The target is the cation transport regulator ChaB.

Target sequence: MPYKKTDDLPSAVKDNLPDHAQEIYMAAFNNAWEEYRNPEKRRDDASHEETAHRVAWAAVKNKYEKDEETGNWKKKSE

Starting nanobody, numbered sequentially like the target: QVQLVESGGGLVQVGGSLRLSCVVSGSVSVILAMGWYRQAPGKRREMVADIDFDGDTTYAGSVKGRFTISRDNAKKTSYLQMNNVKPEDTGVYYCRLLSKGDYWGQGTQVTVSS

Backbone model:
């Protein structure tokens, strides 16, 4: 189900990602939810929800990375 | 209910090897990442290794080149291969699962003896 605001995101996302990363997550999740609504586009081993969450997580990683020393998420250096 | 069960801990000699396993049981809507953390007495819990659903890995600097994280998606299992262990590797090792929730195992003791 699409999310209407970042406060609706899963607790693991809200508790581990900074605010802007949560916005990226939500936007990517909602877009992937619509794109993968057709079962023929999904892998047999992943549900519609699993697919959308994985796409959202990957989108966050384009801009954010885990700090090797702290384990917290930070913006990538550019 | 989601449960994480670690195994493979124990006593290992300096320079030796040990393999930890973490099995996820119960219904999980998605696995985004799995990881290993450790805590030595009197210290904070620290990240050791992490592996995302797409296979990307992250290692603490202190274990790079010695430890390897891997997973078996069919078994919902992650592994931590610990090679060339050092006394500073002693501690309780915790499995972590990042799903919609954030789950932790009970921990398994690793003791490196000289």
């Amino acid at each position: 189900m699409p999310y209407k605001k970042t406060d609706d995101l899963p607790s693991a996302v809200k508790d581990n990602l900074p605010d802007h990363a949560q916005e990226i997550y939500m936007a990517a999740f909602n877009n992937a939810w619509e794109e993968y609504r057709n079962p023929e586009k999904r892998r047999d081993d992943a549900s519609h929800e699993e697919t959308a969450h994985r796409v959202a997580w990957a989108a966050v990683k384009n801009k954010y990375e885990k700090d090797e020393e702290t384990g917290n998420w930070k913006k990538k250096s550019e | 209910q989601v449960q994480l069960v670690e195994s493979g801990g124990g006593l290992v000699q300096v320079g030796g090897s040990l393999r930890l396993s973490c099995v996820v049981s119960g219904s999980v809507s998605v696995i985004l990442a799995m990881g290993w953390y450790r805590q030595a007495p009197g210290k904070r819990r620290e990240m050791v290794a992490d592996i995302d659903f797409d296979g990307d890995t992250t290692y603490a600097g202190s274990v790079k080149g010695r430890f390897t994280i891997s997973r078996d998606n069919a078994k919902k299992t992650s592994y931590l291969q610990m090679n060339n262990v050092k006394p500073e590797d002693t501690g309780v090792y915790y499995c972590r699962l990042l799903s919609k929730g954030d789950y932790w195992g009970q921990g398994t003791q690793v003791t490196v003896s000289s």

Every structure and every statement about binding in what follows comes from computational prediction, not from measurement.

## Candidate 1: positions 53 and 99

Phe53→Gly + Ser99→Asn is expected to reduce affinity sharply. In the starting binder, Phe53 of CDR2 rests against the target's helical residues Arg54 and Trp57, while Ser99 of CDR3 only grazes the target's Ala12. The candidate cannot be placed reliably on ChaB. Loss of the aromatic ring is a plausible cause, although the paired substitution prevents a firm attribution.

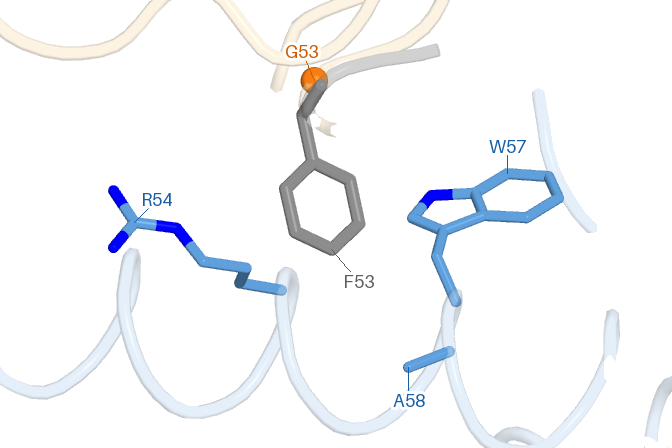
Phe53→Gly beside target Arg54, Trp57 and Ala58, with the old side chain gray, the new one orange and target residues blue. The close-ups each come from a single predicted structure, whose polar contacts are dashed; some don't hold up in repeat predictions, and the text doesn't count them.

## Candidate 2: position 100

Lys100→Gln is inferior by the score, and the starting design remains the incumbent. The binder's Lys100, in CDR3, lies against the target's Pro10 and His53, forms a salt bridge with its Glu49, and makes a backbone hydrogen bond to its Ala12. Glutamine is neutral and cannot keep the salt bridge, but its model is too uncertain to show whether that loss matters.

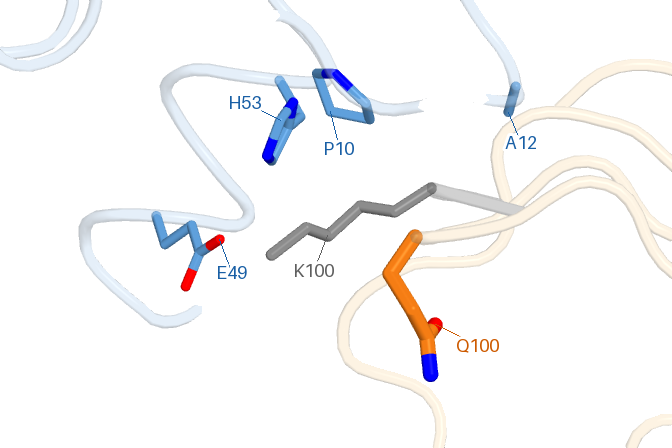
Lys100→Gln near target Pro10, Ala12, Glu49 and His53.

## Candidate 3: positions 33 and 100

Ala33→Gln + Lys100→Thr gives a better predicted binder, which becomes the incumbent. In CDR1, Ala33 has no steady partner, whereas the longer, polar Gln33 hydrogen-bonds to Lys66 on a target strand. The binder's framework Tyr37 also bonds to that lysine, while its Thr58 loses contact with the target's Glu68. Thr100 gives up the salt bridge but keeps the packing and the backbone bond. A positive charge at position 100 therefore appears dispensable, though neither substitution alone can be credited with the gain.

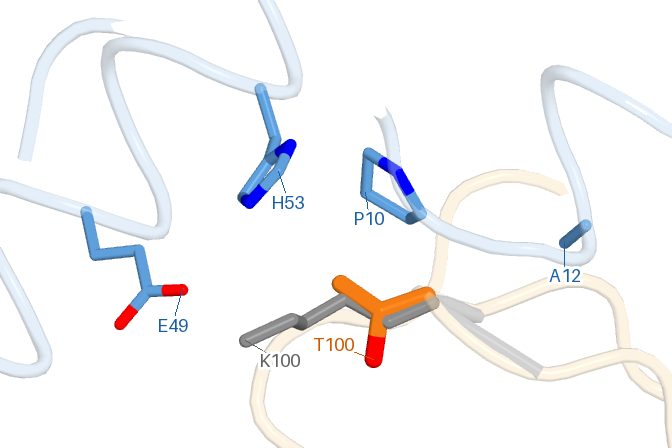
Lys100→Thr near target Pro10, Ala12, Glu49 and His53.

## Candidate 4: positions 100 and 102

Thr100→Gln + Asp102→Phe is expected to hurt badly. The incumbent's Asp102, in CDR3, touches the target's Ala12 and hydrogen-bonds to its Asn16, a bond that a phenyl ring cannot make. Glutamine at position 100 is already unfavorable in Candidate 2, and since no dependable complex emerges, either change could be responsible.

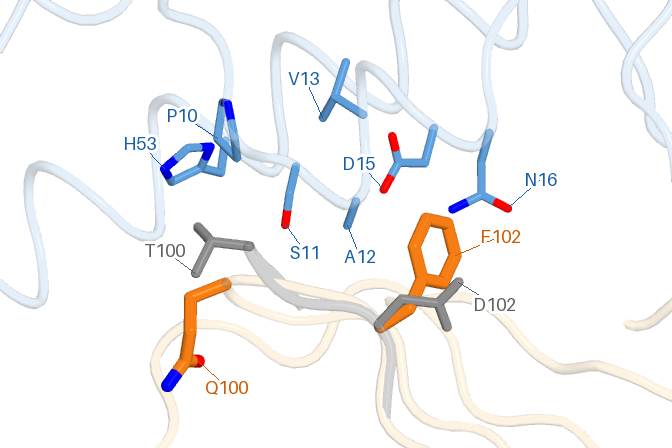
Thr100→Gln + Asp102→Phe, laid onto the incumbent's pose, near target Pro10, Ala12, Asn16 and His53.

## Candidate 5: position 53

Phe53→Glu yields a much poorer predicted binder. The glutamate forms a salt bridge with the target's Arg54 but loses the ring's contact with its Trp57. The binder's Asp52 also loses a hydrogen bond to that tryptophan, although its Gln33 now touches it. Charge pairing on an exposed surface seems a poor exchange for a broad aromatic contact.

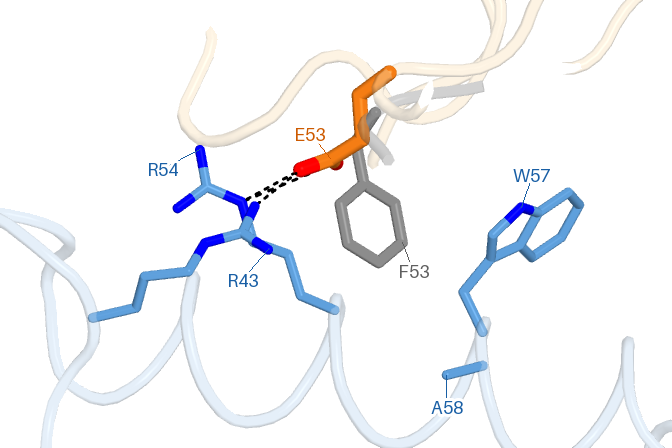
Phe53→Glu beside target Arg54, Trp57 and Ala58.

## Candidate 6: position 29

Ser29→Leu is about level with the incumbent by the score and is not retained. The binder's Ser29, in CDR1, only brushes the target's Glu49 and Glu50. Leucine settles against Glu49, and the binder's Val30 gains contact with the target's Arg54. Added hydrophobic bulk apparently earns little at this acidic edge.

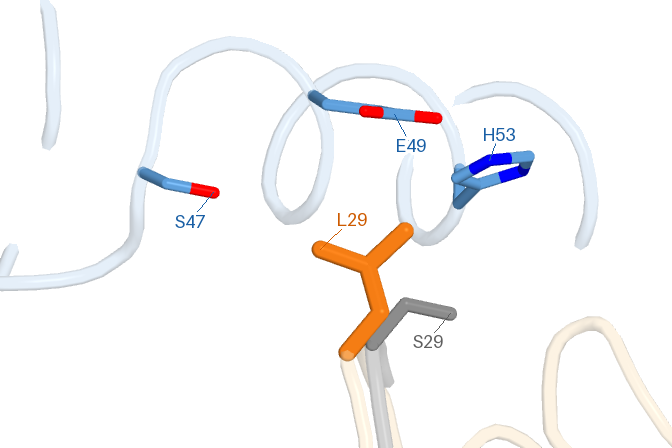
Ser29→Leu near target Ser47, Glu49 and His53.

## Candidate 7: positions 33 and 53

Gln33→Ile + Phe53→Leu is far inferior by the score. Both new side chains touch the target's Trp57, but Leu53 does not reach its Arg54, and the hydrogen bonds from the binder's Gln33 and Tyr37 to the target's Lys66 disappear. The binder's Leu32 also loses the target's His53 and Arg54, while its Ser29 gains contact with Glu49. Aliphatic packing around the tryptophan does not seem to replace the combined polar and aromatic contacts.

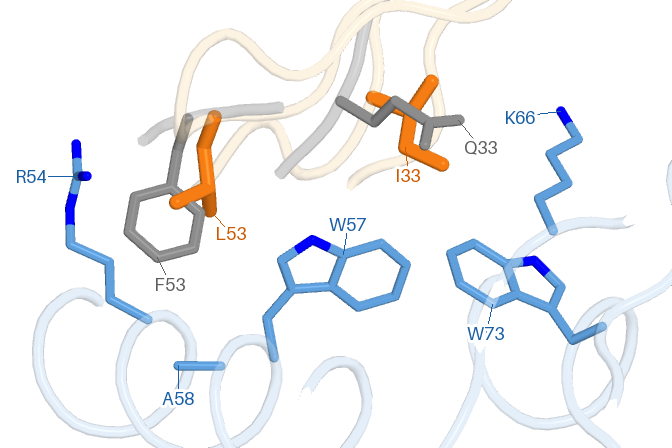
Gln33→Ile + Phe53→Leu near target Arg54, Trp57, Lys66 and Trp73.

## Candidate 8: positions 52 and 53

With Asp52→Ser + Phe53→Leu, affinity is expected to fall steeply. The incumbent's Asp52, in CDR2, hydrogen-bonds to the target's Trp57 and forms a salt bridge with its Lys61. Serine removes that charge as leucine removes the neighboring ring, and the binding mode becomes uncertain. The result fits a need for Phe53 but does not establish one for Asp52.

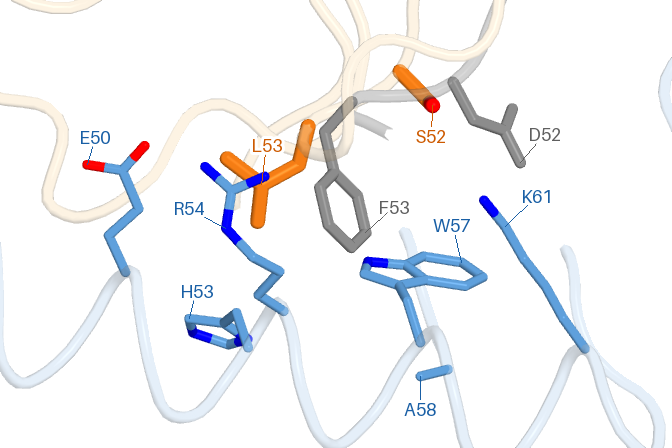
Asp52→Ser + Phe53→Leu near target Arg54, Trp57 and Lys61.

## Candidate 9: position 31

Ile31→Ser is expected to hurt severely. The binder's Ile31 makes only marginal contact with the target's Arg54, so the interface does not explain why the candidate lacks a credible docked structure. The isoleucine may instead support the shape of CDR1, holding the adjacent Val30 and Leu32 toward the target helix.

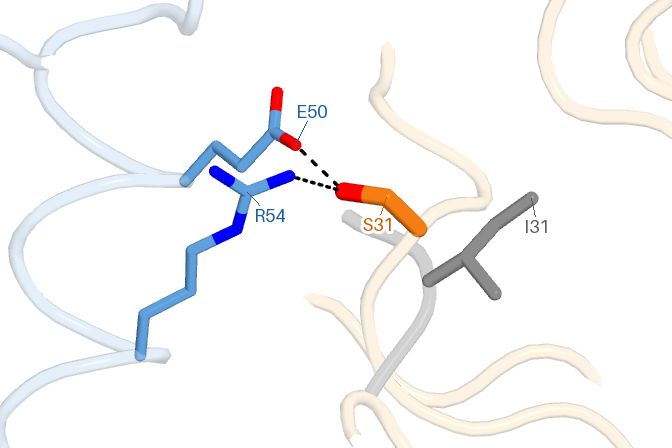
Ile31→Ser near target Glu50 and Arg54.

## Candidate 10: position 29

Ser29→Asp is expected to enhance affinity and is carried forward in a new incumbent. The aspartate sits close to the target's Glu49, where like charges should repel, and the only contact gained is elsewhere, between the binder's framework Met47 and the target's Gly71. These contacts offer no clear explanation for the improvement.

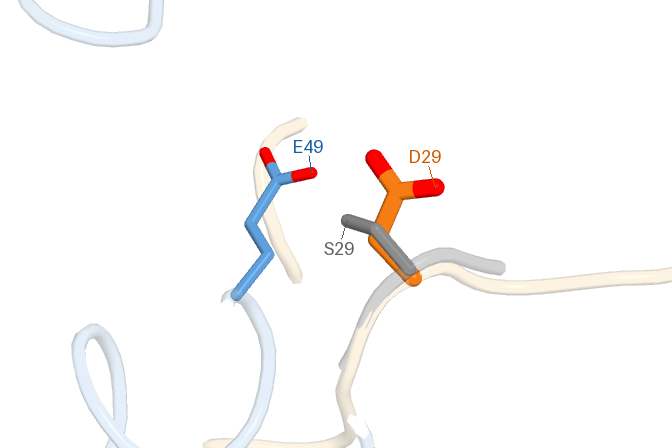
Ser29→Asp beside target Glu49.

## Candidate 11: position 53

Phe53→Glu, now on the Asp29 background, is again far inferior by the score. As before, a salt bridge to the target's Arg54 comes at the cost of contact with its Trp57, and the binder's Asp52 loses its hydrogen bond to the indole. New packing between the binder's Lys64 and the target's Glu68 does not compensate. The repetition strengthens the case for an aromatic ring here.

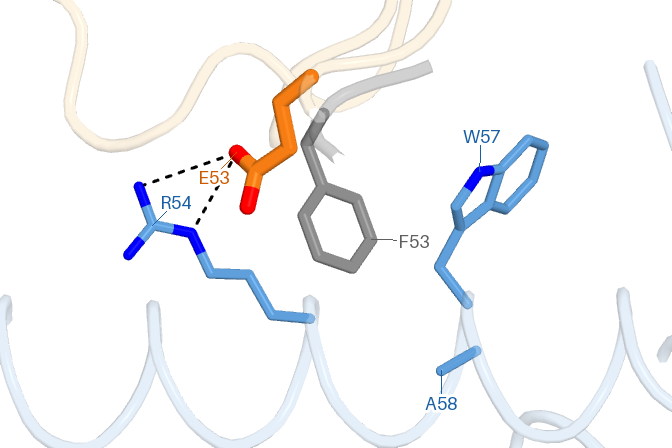
Phe53→Glu beside target Arg54, Trp57 and Ala58.

## Candidate 12: position 29

Asp29→Phe makes a poorer predicted binder. The ring removes the like-charge pairing and spreads across the target's Glu49, Glu50 and His53, yet the larger contact brings no benefit. Together with the leucine result, this suggests that the acidic patch does not reward hydrophobic cover, perhaps because its carboxylates prefer to stay hydrated.

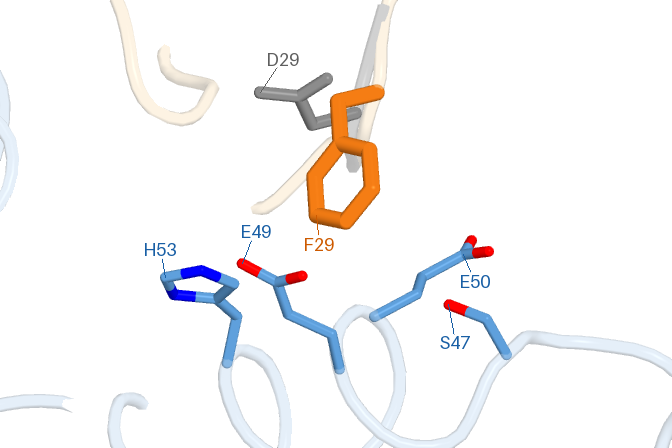
Asp29→Phe near target Glu49, Glu50 and His53.

## Candidate 13: position 30

Val30→Ile is expected to reduce affinity. Both side chains, in CDR1, lean on the target's Glu50 and His53, and the only gain is a contact between the binder's Asp102 and the target's Ala12. The contacts do not account for the decline, though the extra carbon may fit the helix surface less comfortably.

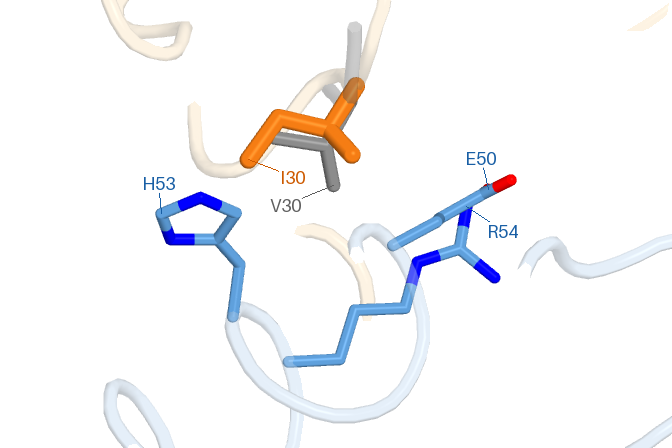
Val30→Ile near target Glu50, His53 and Arg54.

## Candidate 14: positions 52 and 101

Asp52→Gly + Gly101→Leu is superior by the score and replaces the incumbent. Gly52 surrenders the hydrogen bond to the target's Trp57 and the salt bridge to its Lys61. The binder's Gln33 switches its hydrogen bond from the target's Lys66 to Trp57 and nestles against both Trp57 and Trp73. Meanwhile the binder's Asp50 loses its salt bridge to Lys66, and its Leu32 loses contact with the target's His53.

In CDR3, Leu101 remains as peripheral to the target's Ser11 and Ala12 as the glycine it replaces. Removing the aspartate may free Gln33 to engage the tryptophans, but an effect of the leucine on loop shape cannot be excluded.

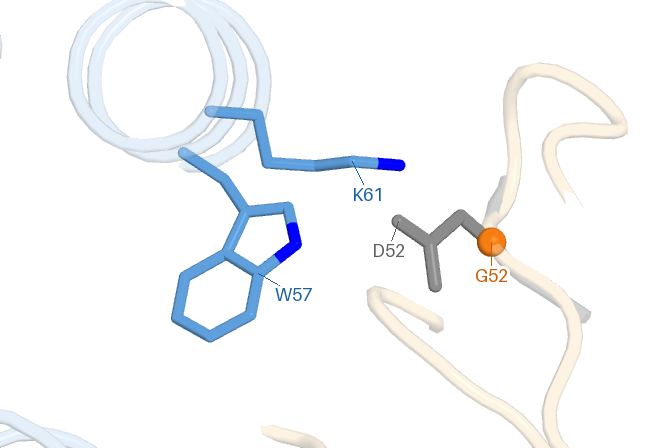
Asp52→Gly beside target Trp57 and Lys61.

## Candidate 15: positions 54 and 98

Asp54→Lys + Leu98→Tyr is expected to hurt greatly, and no trustworthy complex is obtained. The incumbent's Asp54, in CDR2, pairs with the target's Lys61, so lysine would turn attraction into repulsion. Its Leu98, in CDR3, lies against the target's Trp57, where a tyrosine may be too bulky. The two effects cannot be separated.

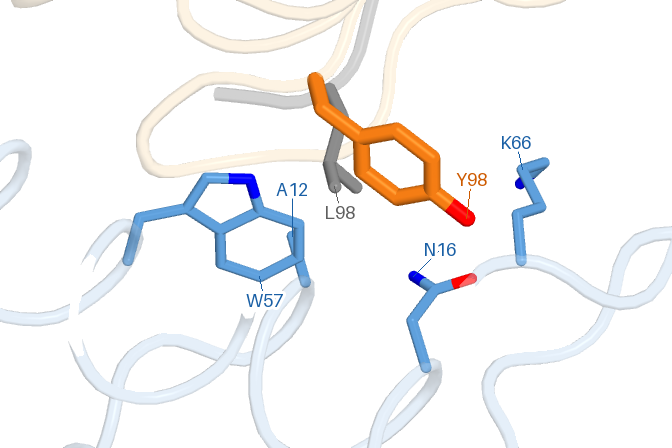
Leu98→Tyr, laid onto the incumbent's pose, near target Ala12, Asn16, Trp57 and Lys66.

## Candidate 16: position 96

Arg96→Ser produces a far poorer predicted binder, with no well-defined position on ChaB. The incumbent's Arg96, in CDR3, hydrogen-bonds to the target's Asn16 while lying near the like charge of its Lys66. Serine is probably too short to make that bond, and the arginine's reach, or its support of the loop, seems to outweigh any repulsion.

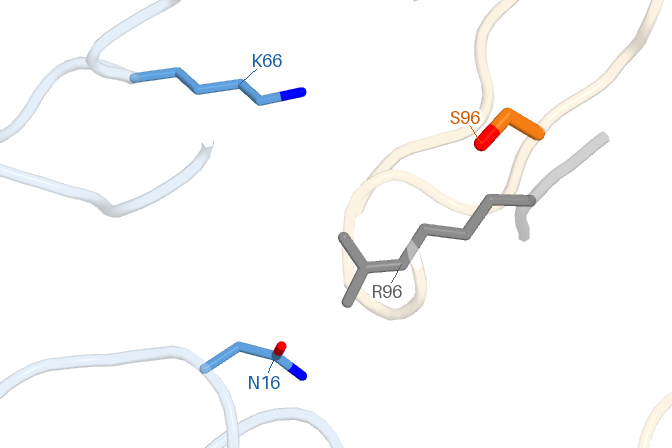
Arg96→Ser near target Asn16 and Lys66.

## What the predictions favor

The best design is Candidate 14, which carries Ser29→Asp + Ala33→Gln + Asp52→Gly + Lys100→Thr + Gly101→Leu. It is a far better predicted binder than the starting nanobody, and its interface is modelled with confidence.

Final sequence: QVQLVESGGGLVQVGGSLRLSCVVSGSVDVILQMGWYRQAPGKRREMVADIGFDGDTTYAGSVKGRFTISRDNAKKTSYLQMNNVKPEDTGVYYCRLLSTLDYWGQGTQVTVSS

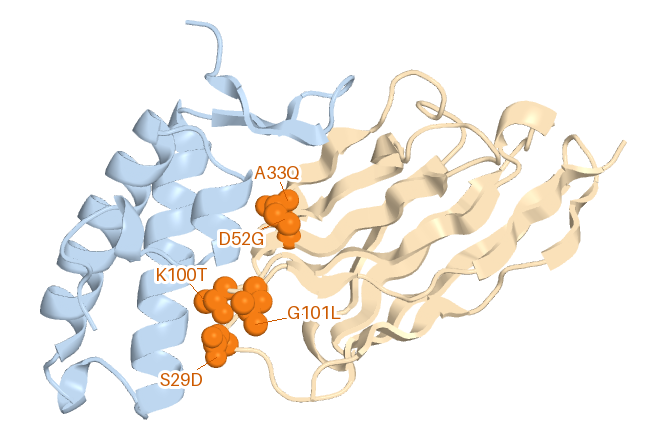
The final complex, with ChaB pale blue, the binder pale orange and side chains that differ from the start as orange spheres.

The predictions favor a binder centered on the target's Trp57 and Arg54. An aromatic Phe53 spans both, Leu32 and Leu98 add aliphatic packing, and Gln33 hydrogen-bonds to Trp57 while touching the target's Trp73, with a glycine nearby at binder position 52. The compact Val30 suits the same helix, and Ile31 appears to matter despite little direct contact.

Around this center, the favored design offers the acidic Asp54 and Asp56 to the target's Lys61, Tyr37 to its Lys66, Lys64 to its Glu68, and Arg96 and Asp102 to its Asn16. The binder's Thr100 keeps a backbone bond to the target's Ala12. Several of these residues are never varied alone, so their roles are inferred from the modelled contacts.

The models discourage replacing the binder's Phe53 with small, aliphatic or acidic residues, shortening Ile31 or Arg96, enlarging Val30, or placing glutamine at position 100. At binder position 29 they prefer aspartate to hydrophobic bulk, and across the interface an added contact or salt bridge does not by itself signal stronger predicted binding.